User: The target is an HTH domain-containing protein from Lactobacillus.

Target sequence: MLNTEQKLNKTELATALHVSQTTLWRAIKENKKKAKKYNLHRCPEHATYSTGRKYFYAREMEIWLDEISNFVPDK

Starting nanobody, numbered sequentially along its chain: QVQLVESGGGLVQPGGSLRLSCAASRSPISGYRVGWYRQAPGKERESVASHSQLGRTNYADSVKGRFTISRDNAKNTVYLQMNSLKPEDTAVYYCTTSTFGEKPRSWGQGTQVTVSS

The predicted pose of the binder on its target:
């Protein structure tokens, strides 16, 4: 059982969300495009320092993925 | 490809309760956000409730406090407990699944819920 406050790498995040890595990164890629297009919240990815290695928290990532995926523009 | 079969609908008096079930097959639901939609005659299908992979729930304002969505990943089943039913809850109820960035295209056949005195 993963703690929702754990720092997770890409593989661990996919496991925590019960999806394949391919599905996860496709969803992140599409959500980043949509968020940029409509000026929505940015992906909550984190980095410890200058190494650039990213980490994630499962709860906030799920919230962001759901928020952007479900956004419907006015037109 | 997930297959979904809804059950548990029926005729009930106002103020009554029903529990809908949605049996999934061919894929585990653990990797999906699950949800219930409903469609009344002559109206567009509307979202009723959803349950995320990590257990977050969302409800339409019209049902909040009266309906509870849940899932049992081990039984591959989604539930909707409906309490304090009102005539405006009369509709065909559909279960659905989705993943991040993918839109569901398939619906089950639905289960009819009728709330009438």
């Amino acid at each position: 059982m993963l703690n929702t406050e754990q720092k997770l790498n890409k593989t661990e995040l996919a496991t925590a969300l019960h999806v394949s890595q391919t599905t996860l990164w496709r969803a992140i890629k599409e959500n980043k495009k949509k968020a940029k297009k409509y000026n929505l919240h940015r992906c909550p990815e984190h980095a410890t320092y200058s190494t650039g290695r990213k980490y994630f928290y499962a709860r906030e990532m799920e919230i962001w993925l759901d928020e952007i995926s479900n956004f419907v523009p006015d037109k | 490809q997930v297959q979904l079969v809804e059950s548990g609908g029926g005729l009930v008096q106002p103020g009554g309760s029903l529990r809908l079930s949605c049996a999934a097959s061919r894929s585990p639901i653990s990797g999906y956000r699950v949800g219930w939609y409903r469609q009344a005659p002559g109206k567009e299908r509307e979202s009723v409730a959803s349950h995320s992979q990590l257990g977050r729930t969302n409800y339409a304002d019209s049902v909040k406090g009266r309906f509870t969505i849940s899932r049992d990943n081990a039984k591959n089943t989604v539930y909707l407990q409906m309490n304090s039913l009102k005539p405006e809850d009369t509709a065909v109820y559909y279960c659905t699944t989705s993943t991040f960035g993918e839109k569901p295209r398939s619906w089950g056949q639905g289960t009819q819920v009728t709330v009438s005195s």

All structures and binding outcomes here are predictions from modelled complexes, not measurements.

Does the nanobody variant with Q53F, G101A and E102R gain or lose affinity compared with the starting design?

Model: It is predicted to lose affinity. Originally, the backbones of binder Q53 in CDR2 and G101 in CDR3 hydrogen-bond to target E62 and S69 respectively, and binder E102 forms a salt bridge with target R26. R102 could repel that arginine, but the variant cannot be placed reliably on the target, and no single mutation can be blamed.

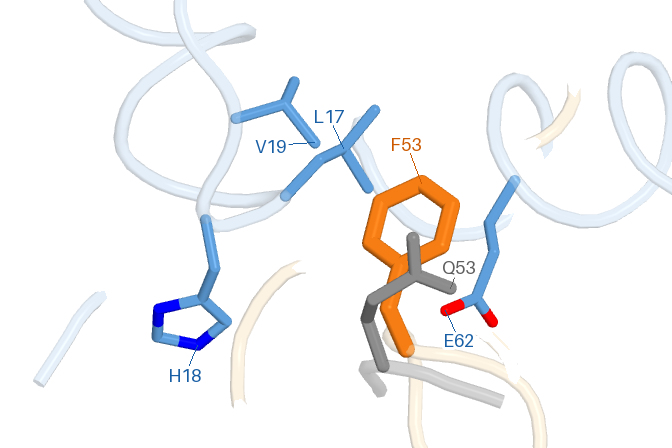
Q53F laid onto the earlier pose near target L17, H18, V19 and E62, with the old side chain gray, the new one orange and target residues blue. Here and below, any dashes link polar atoms that lie close in one sampled model; the discussion ignores those that don't recur across predictions.

User: What does E102N alone do to complex formation?

Model: Complex formation is predicted to be strongly favored, making this the best design so far. The salt bridge to target R26 gives way to a backbone hydrogen bond from binder N102 to target N70, and the backbone of binder G101 gains a bond to target D66. The neutral residue may let CDR3 settle better against that helix.

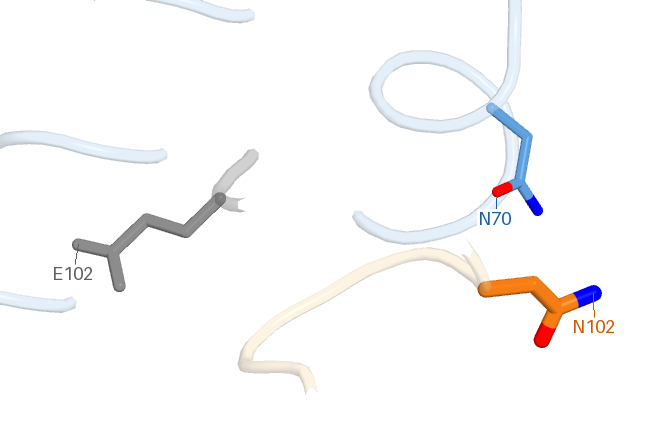
E102N beside target N70, with the old binder laid onto the new pose.

User: If T99R, N102E and R105P are added to that design, does it lose grip?

Model: Yes, its predicted grip loosens. In CDR3, R99 rests against target V19, which T99 only grazes, and binder position 105 has no stable contact either way. Restoring E102 comes with loss of the backbone bonds to target N70 and D66. Undoing the previous gain is a plausible cause, though the other mutations may contribute.

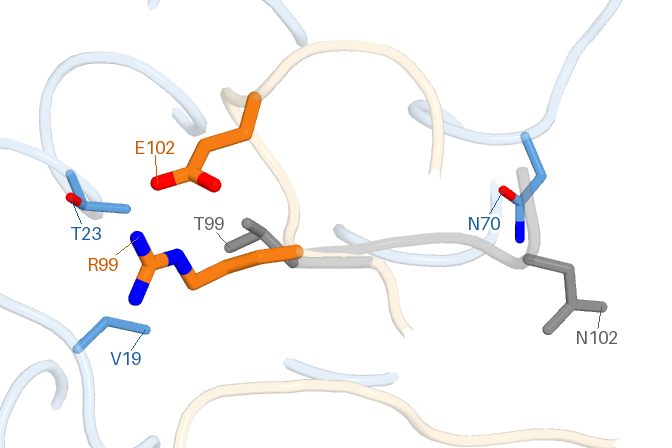
T99R and N102E with target V19, T23 and N70.

User: Assume G31Y is introduced instead. Is binding predicted to drop?

Model: Yes, it is predicted to drop sharply. Binder G31 in CDR1 lies just within reach of target L17, H18 and V19. Tyrosine only brushes H18 and V19, while binder S30 loses its packing against H18. The large ring seems to disturb its neighbor without finding a snug fit of its own.

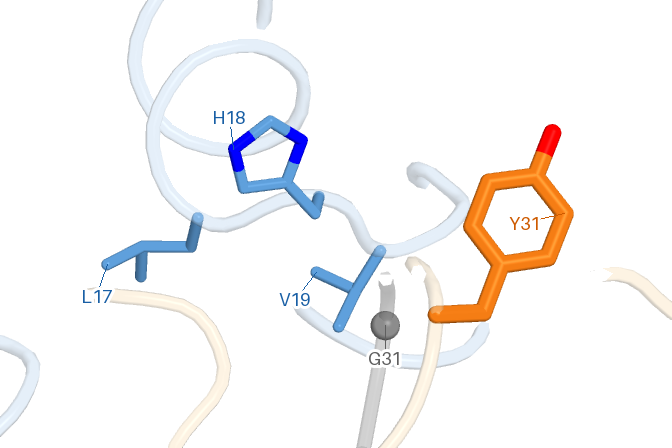
G31Y beside target L17, H18 and V19.

User: How does F100V compare in affinity with the best design so far?

Model: Its predicted affinity falls far short. Binder F100 in CDR3 nestles against target L17, A27 and L65, a hydrophobic patch formed by helices. The valine variant has no dependable modelled pose, but such a short side chain probably cannot span that patch.

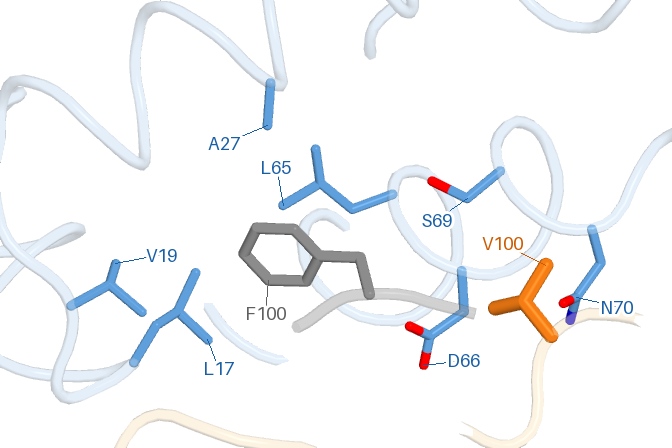
F100V laid onto the earlier pose, with target residues including L17, A27 and L65.

User: Does F100L gain or lose affinity?

Model: It is predicted to lose a great deal. Leucine is longer than valine and still hydrophobic, yet this variant's placement is also uncertain. Hydrophobicity alone appears insufficient to replace the phenyl ring against target L17, A27 and L65.

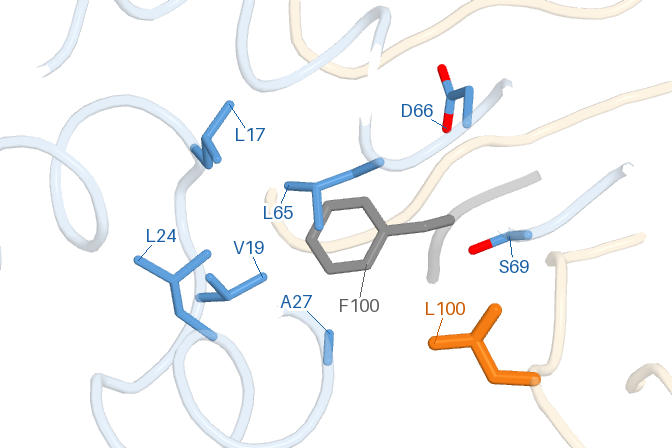
F100L laid onto the earlier pose, with target residues including L17, L24, A27 and L65.

User: What is the outcome of F100I for complex formation?

Model: Complex formation is predicted to be strongly disfavored, again with no trustworthy pose to inspect. Together, the valine, leucine and isoleucine results suggest that this target patch suits a broad, flat ring better than a branched aliphatic chain. The binder keeps F100.

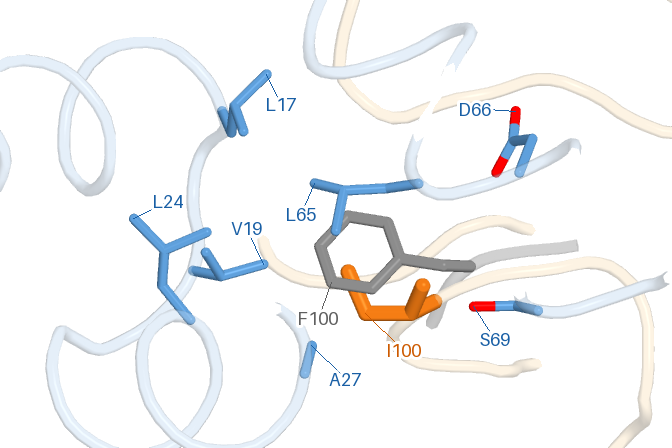
F100I among target residues including L17, V19, A27 and L65.

User: Would R56H loosen the binder's grip?

Model: Yes, its grip is expected to loosen greatly. Binder R56 in CDR2 forms salt bridges with target E62 and D66 and lies against I63. Histidine only skims target R59 and E62. Being shorter and mostly uncharged, it likely lacks the reach and charge to engage this acidic helix face.

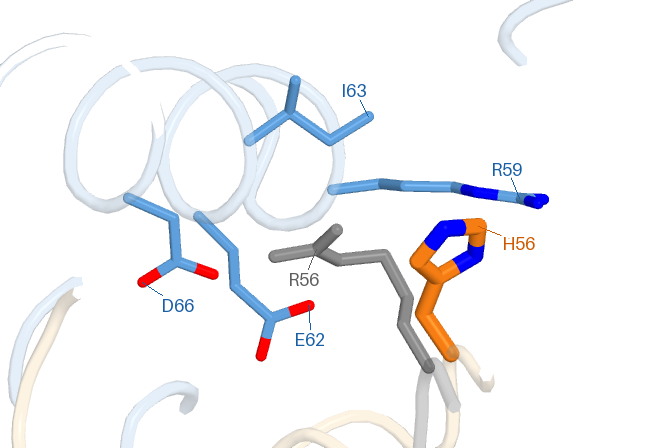
R56H with target R59, E62, I63 and D66.

User: Suppose Q53Y is introduced. Does predicted binding drop?

Model: Yes, it is predicted to drop steeply. Binder Q53 bonds to target E62 through its backbone, which tyrosine could in principle also do, so that contact does not explain the loss. No reliable pose emerges, as with the earlier variant containing Q53F, hinting that aromatic rings fit poorly here.

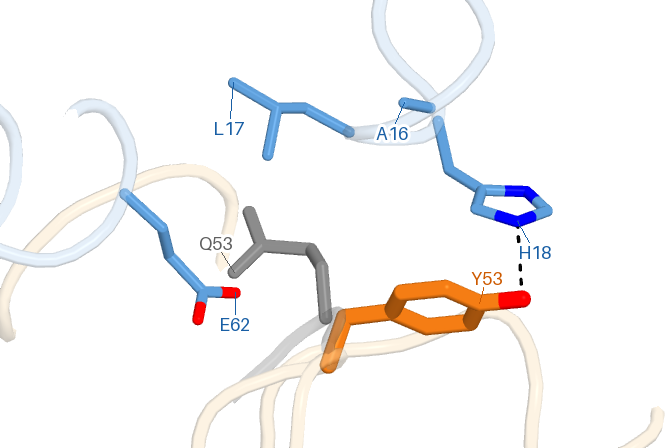
Q53Y near target A16, L17, H18 and E62.

User: How does Q53R compare with the best design so far?

Model: It outperforms that design in predicted affinity, so Q53R is carried forward with E102N. Binder R53 keeps the backbone bond to target E62, and now both leans on target L17 and hydrogen-bonds to its backbone. Arginine's long, flexible chain and hydrogen-donating tip apparently reach a partner that glutamine misses.

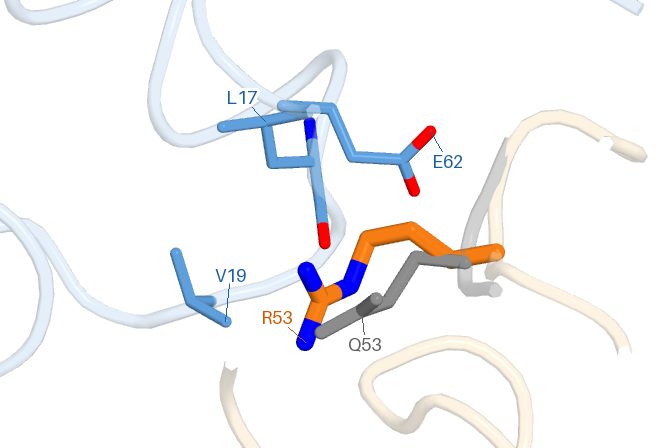
Q53R with target L17, V19 and E62.

User: Does adding S30R, G31I and T99I gain or lose affinity?

Model: It gains predicted affinity and becomes the best design so far. In CDR1, I31 takes over packing against target H18, while R30 has no lasting contact. In CDR3, I99 sits against target V19 and T23, where threonine only grazes T23.

The pose also shifts. Binder R33 trades its salt bridge with target D66 for a hydrogen bond to N70. Binder S52 moves its hydrogen bond from target E62 to D66 and meets N70, and binder R53 stops packing against target L17. The added hydrophobic contact may drive the gain, but no mutation is tested alone.

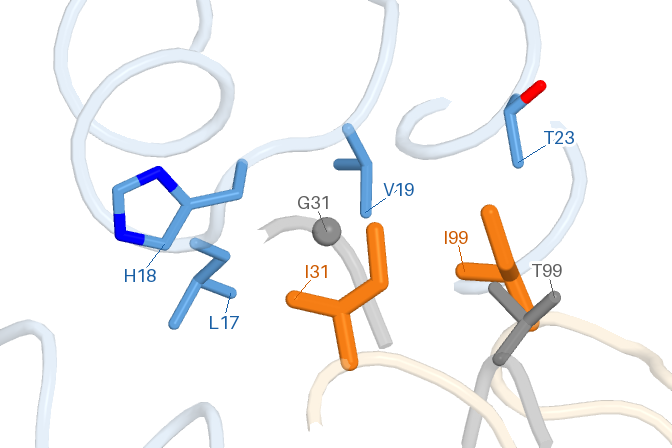
T99I and G31I with target L17, H18, V19 and T23.

User: How does N58A affect complex formation?

Model: Complex formation is predicted to be disfavored. In the shifted pose, binder N58 in CDR2 hydrogen-bonds to the backbone and side chain of target N70 and rests against V72. Alanine's methyl cannot make those bonds and scarcely reaches V72, which probably explains the loss. The backbone bond from binder F100 to target N31 also disappears.

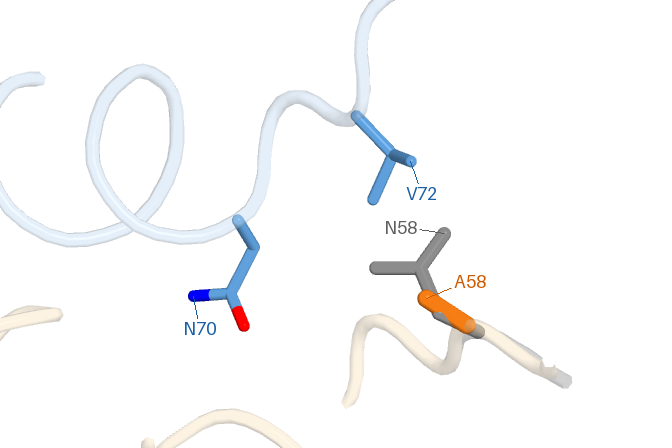
N58A beside target N70 and V72.

User: Would a variant with R53I, L54E and I99V lose grip?

Model: Yes, its predicted grip loosens severely. In the best design so far, binder R53 bonds to the backbone of target L17 and pairs with E62, binder L54 lies along target E62, I63 and D66, and binder I99 covers target V19 and T23. The variant has no credible pose. Removing a positive charge and adding a negative one beside an acidic helix could be costly, as could shortening I99, but these effects cannot be separated.

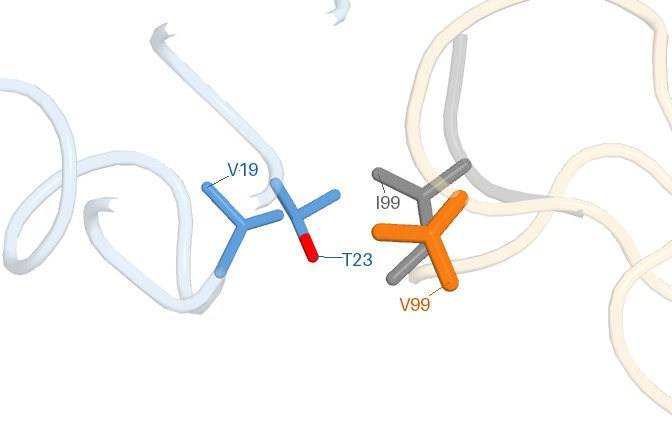
I99V laid onto the earlier pose beside target V19 and T23.

User: Assume R56K, T57H and F100M are introduced. Is binding predicted to drop?

Model: Yes, a large drop is predicted. Binder K56 still touches target N70 but, despite its charge, loses arginine's salt bridge to D66 and packing against E67. Binder H57 loses threonine's faint contact with target N70. Binder M100 lies against target L17 and L65, without phenylalanine's D66 packing or backbone bond to N31. This echoes the earlier losses at binder positions 56 and 100, though each mutation's share is unknown.

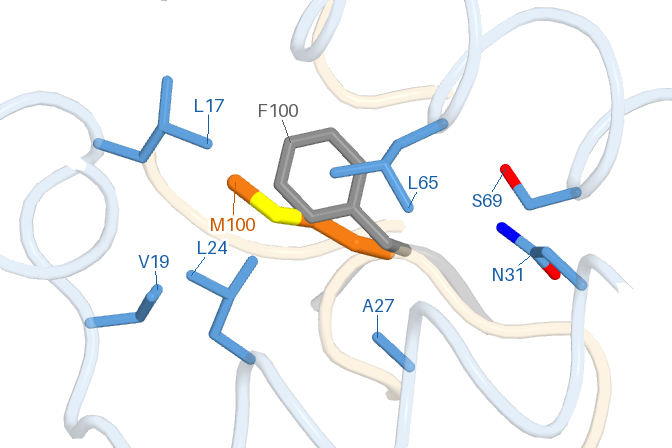
F100M among target residues including L17, N31 and L65.

User: How does the variant with G55A, N58L and R105Y compare with the best design so far?

Model: It falls short in predicted affinity. Binder position 55 makes no stable contact either way. Binder L58 fits against target N70 and V72 but lacks asparagine's hydrogen bonds, and R105Y removes a positive charge near target R26 without adding a contact. Binder S52 loses its packing against target N70, while binder F100 leaves target D66 and switches its backbone bond from N31 to S69. As with N58A, the missing polar bonds are a plausible but unproven cause.

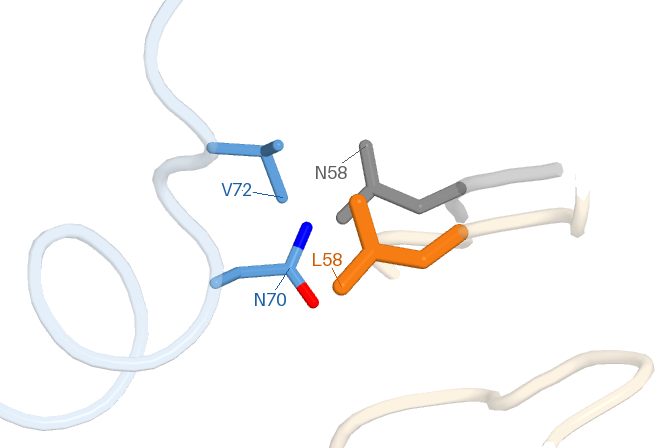
N58L beside target N70 and V72.

User: Does L54W gain or lose affinity?

Model: It is predicted to lose affinity heavily. Binder L54 in CDR2 fits against target E62, I63 and D66, with its backbone bonded to D66. Tryptophan may be too bulky for so close an approach, although the variant's pose is too uncertain to confirm this.

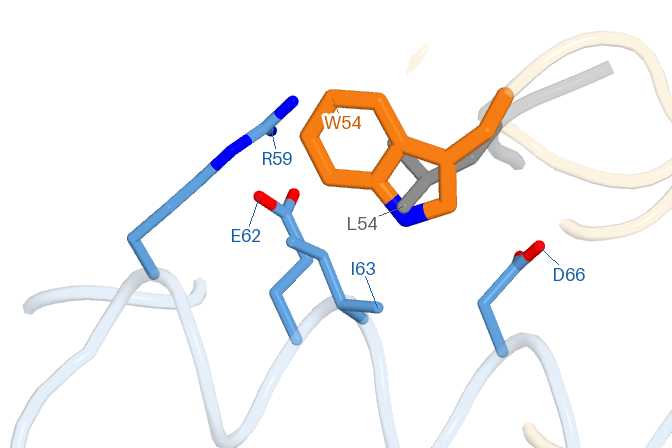
L54W laid onto the earlier pose near target R59, E62, I63 and D66.

User: Which design is best overall?

Model: The design carrying S30R, G31I, Q53R, T99I and E102N is best. It has a confidently modelled interface and is predicted to bind far better than the starting nanobody.

Final sequence: QVQLVESGGGLVQPGGSLRLSCAASRSPIRIYRVGWYRQAPGKERESVASHSRLGRTNYADSVKGRFTISRDNAKNTVYLQMNSLKPEDTAVYYCTTSIFGNKPRSWGQGTQVTVSS

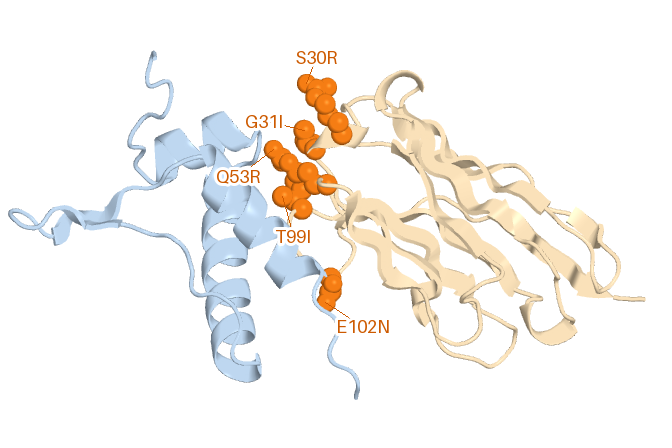
The whole final complex, with the target pale blue, the binder pale orange and side chains that differ from the start as orange spheres.

User: What does this target want from a binder?

Model: The predictions favor a CDR2 that complements the target helix bearing E62, D66 and N70. That means arginines at binder positions 53 and 56 for reach and salt bridges, leucine at 54 for close packing, and asparagine at 58 for hydrogen bonds, supported by binder R33 and S52.

In CDR3, they favor phenylalanine at 100 against the hydrophobic patch around target L65, and neutral asparagine over glutamate at 102, even at the cost of a salt bridge. Isoleucines at binder positions 31 and 99 appear to suit target H18, V19 and T23, though their benefit is seen only together and alongside S30R.

On the binder, the predictions argue against aliphatic replacements for F100, tyrosine at 31 or 53, tryptophan at 54, histidine at 56 and removing the amide at 58. Less certainly, they also disfavor lysine at 56 and a negative charge at 54, facing the target's acidic helix.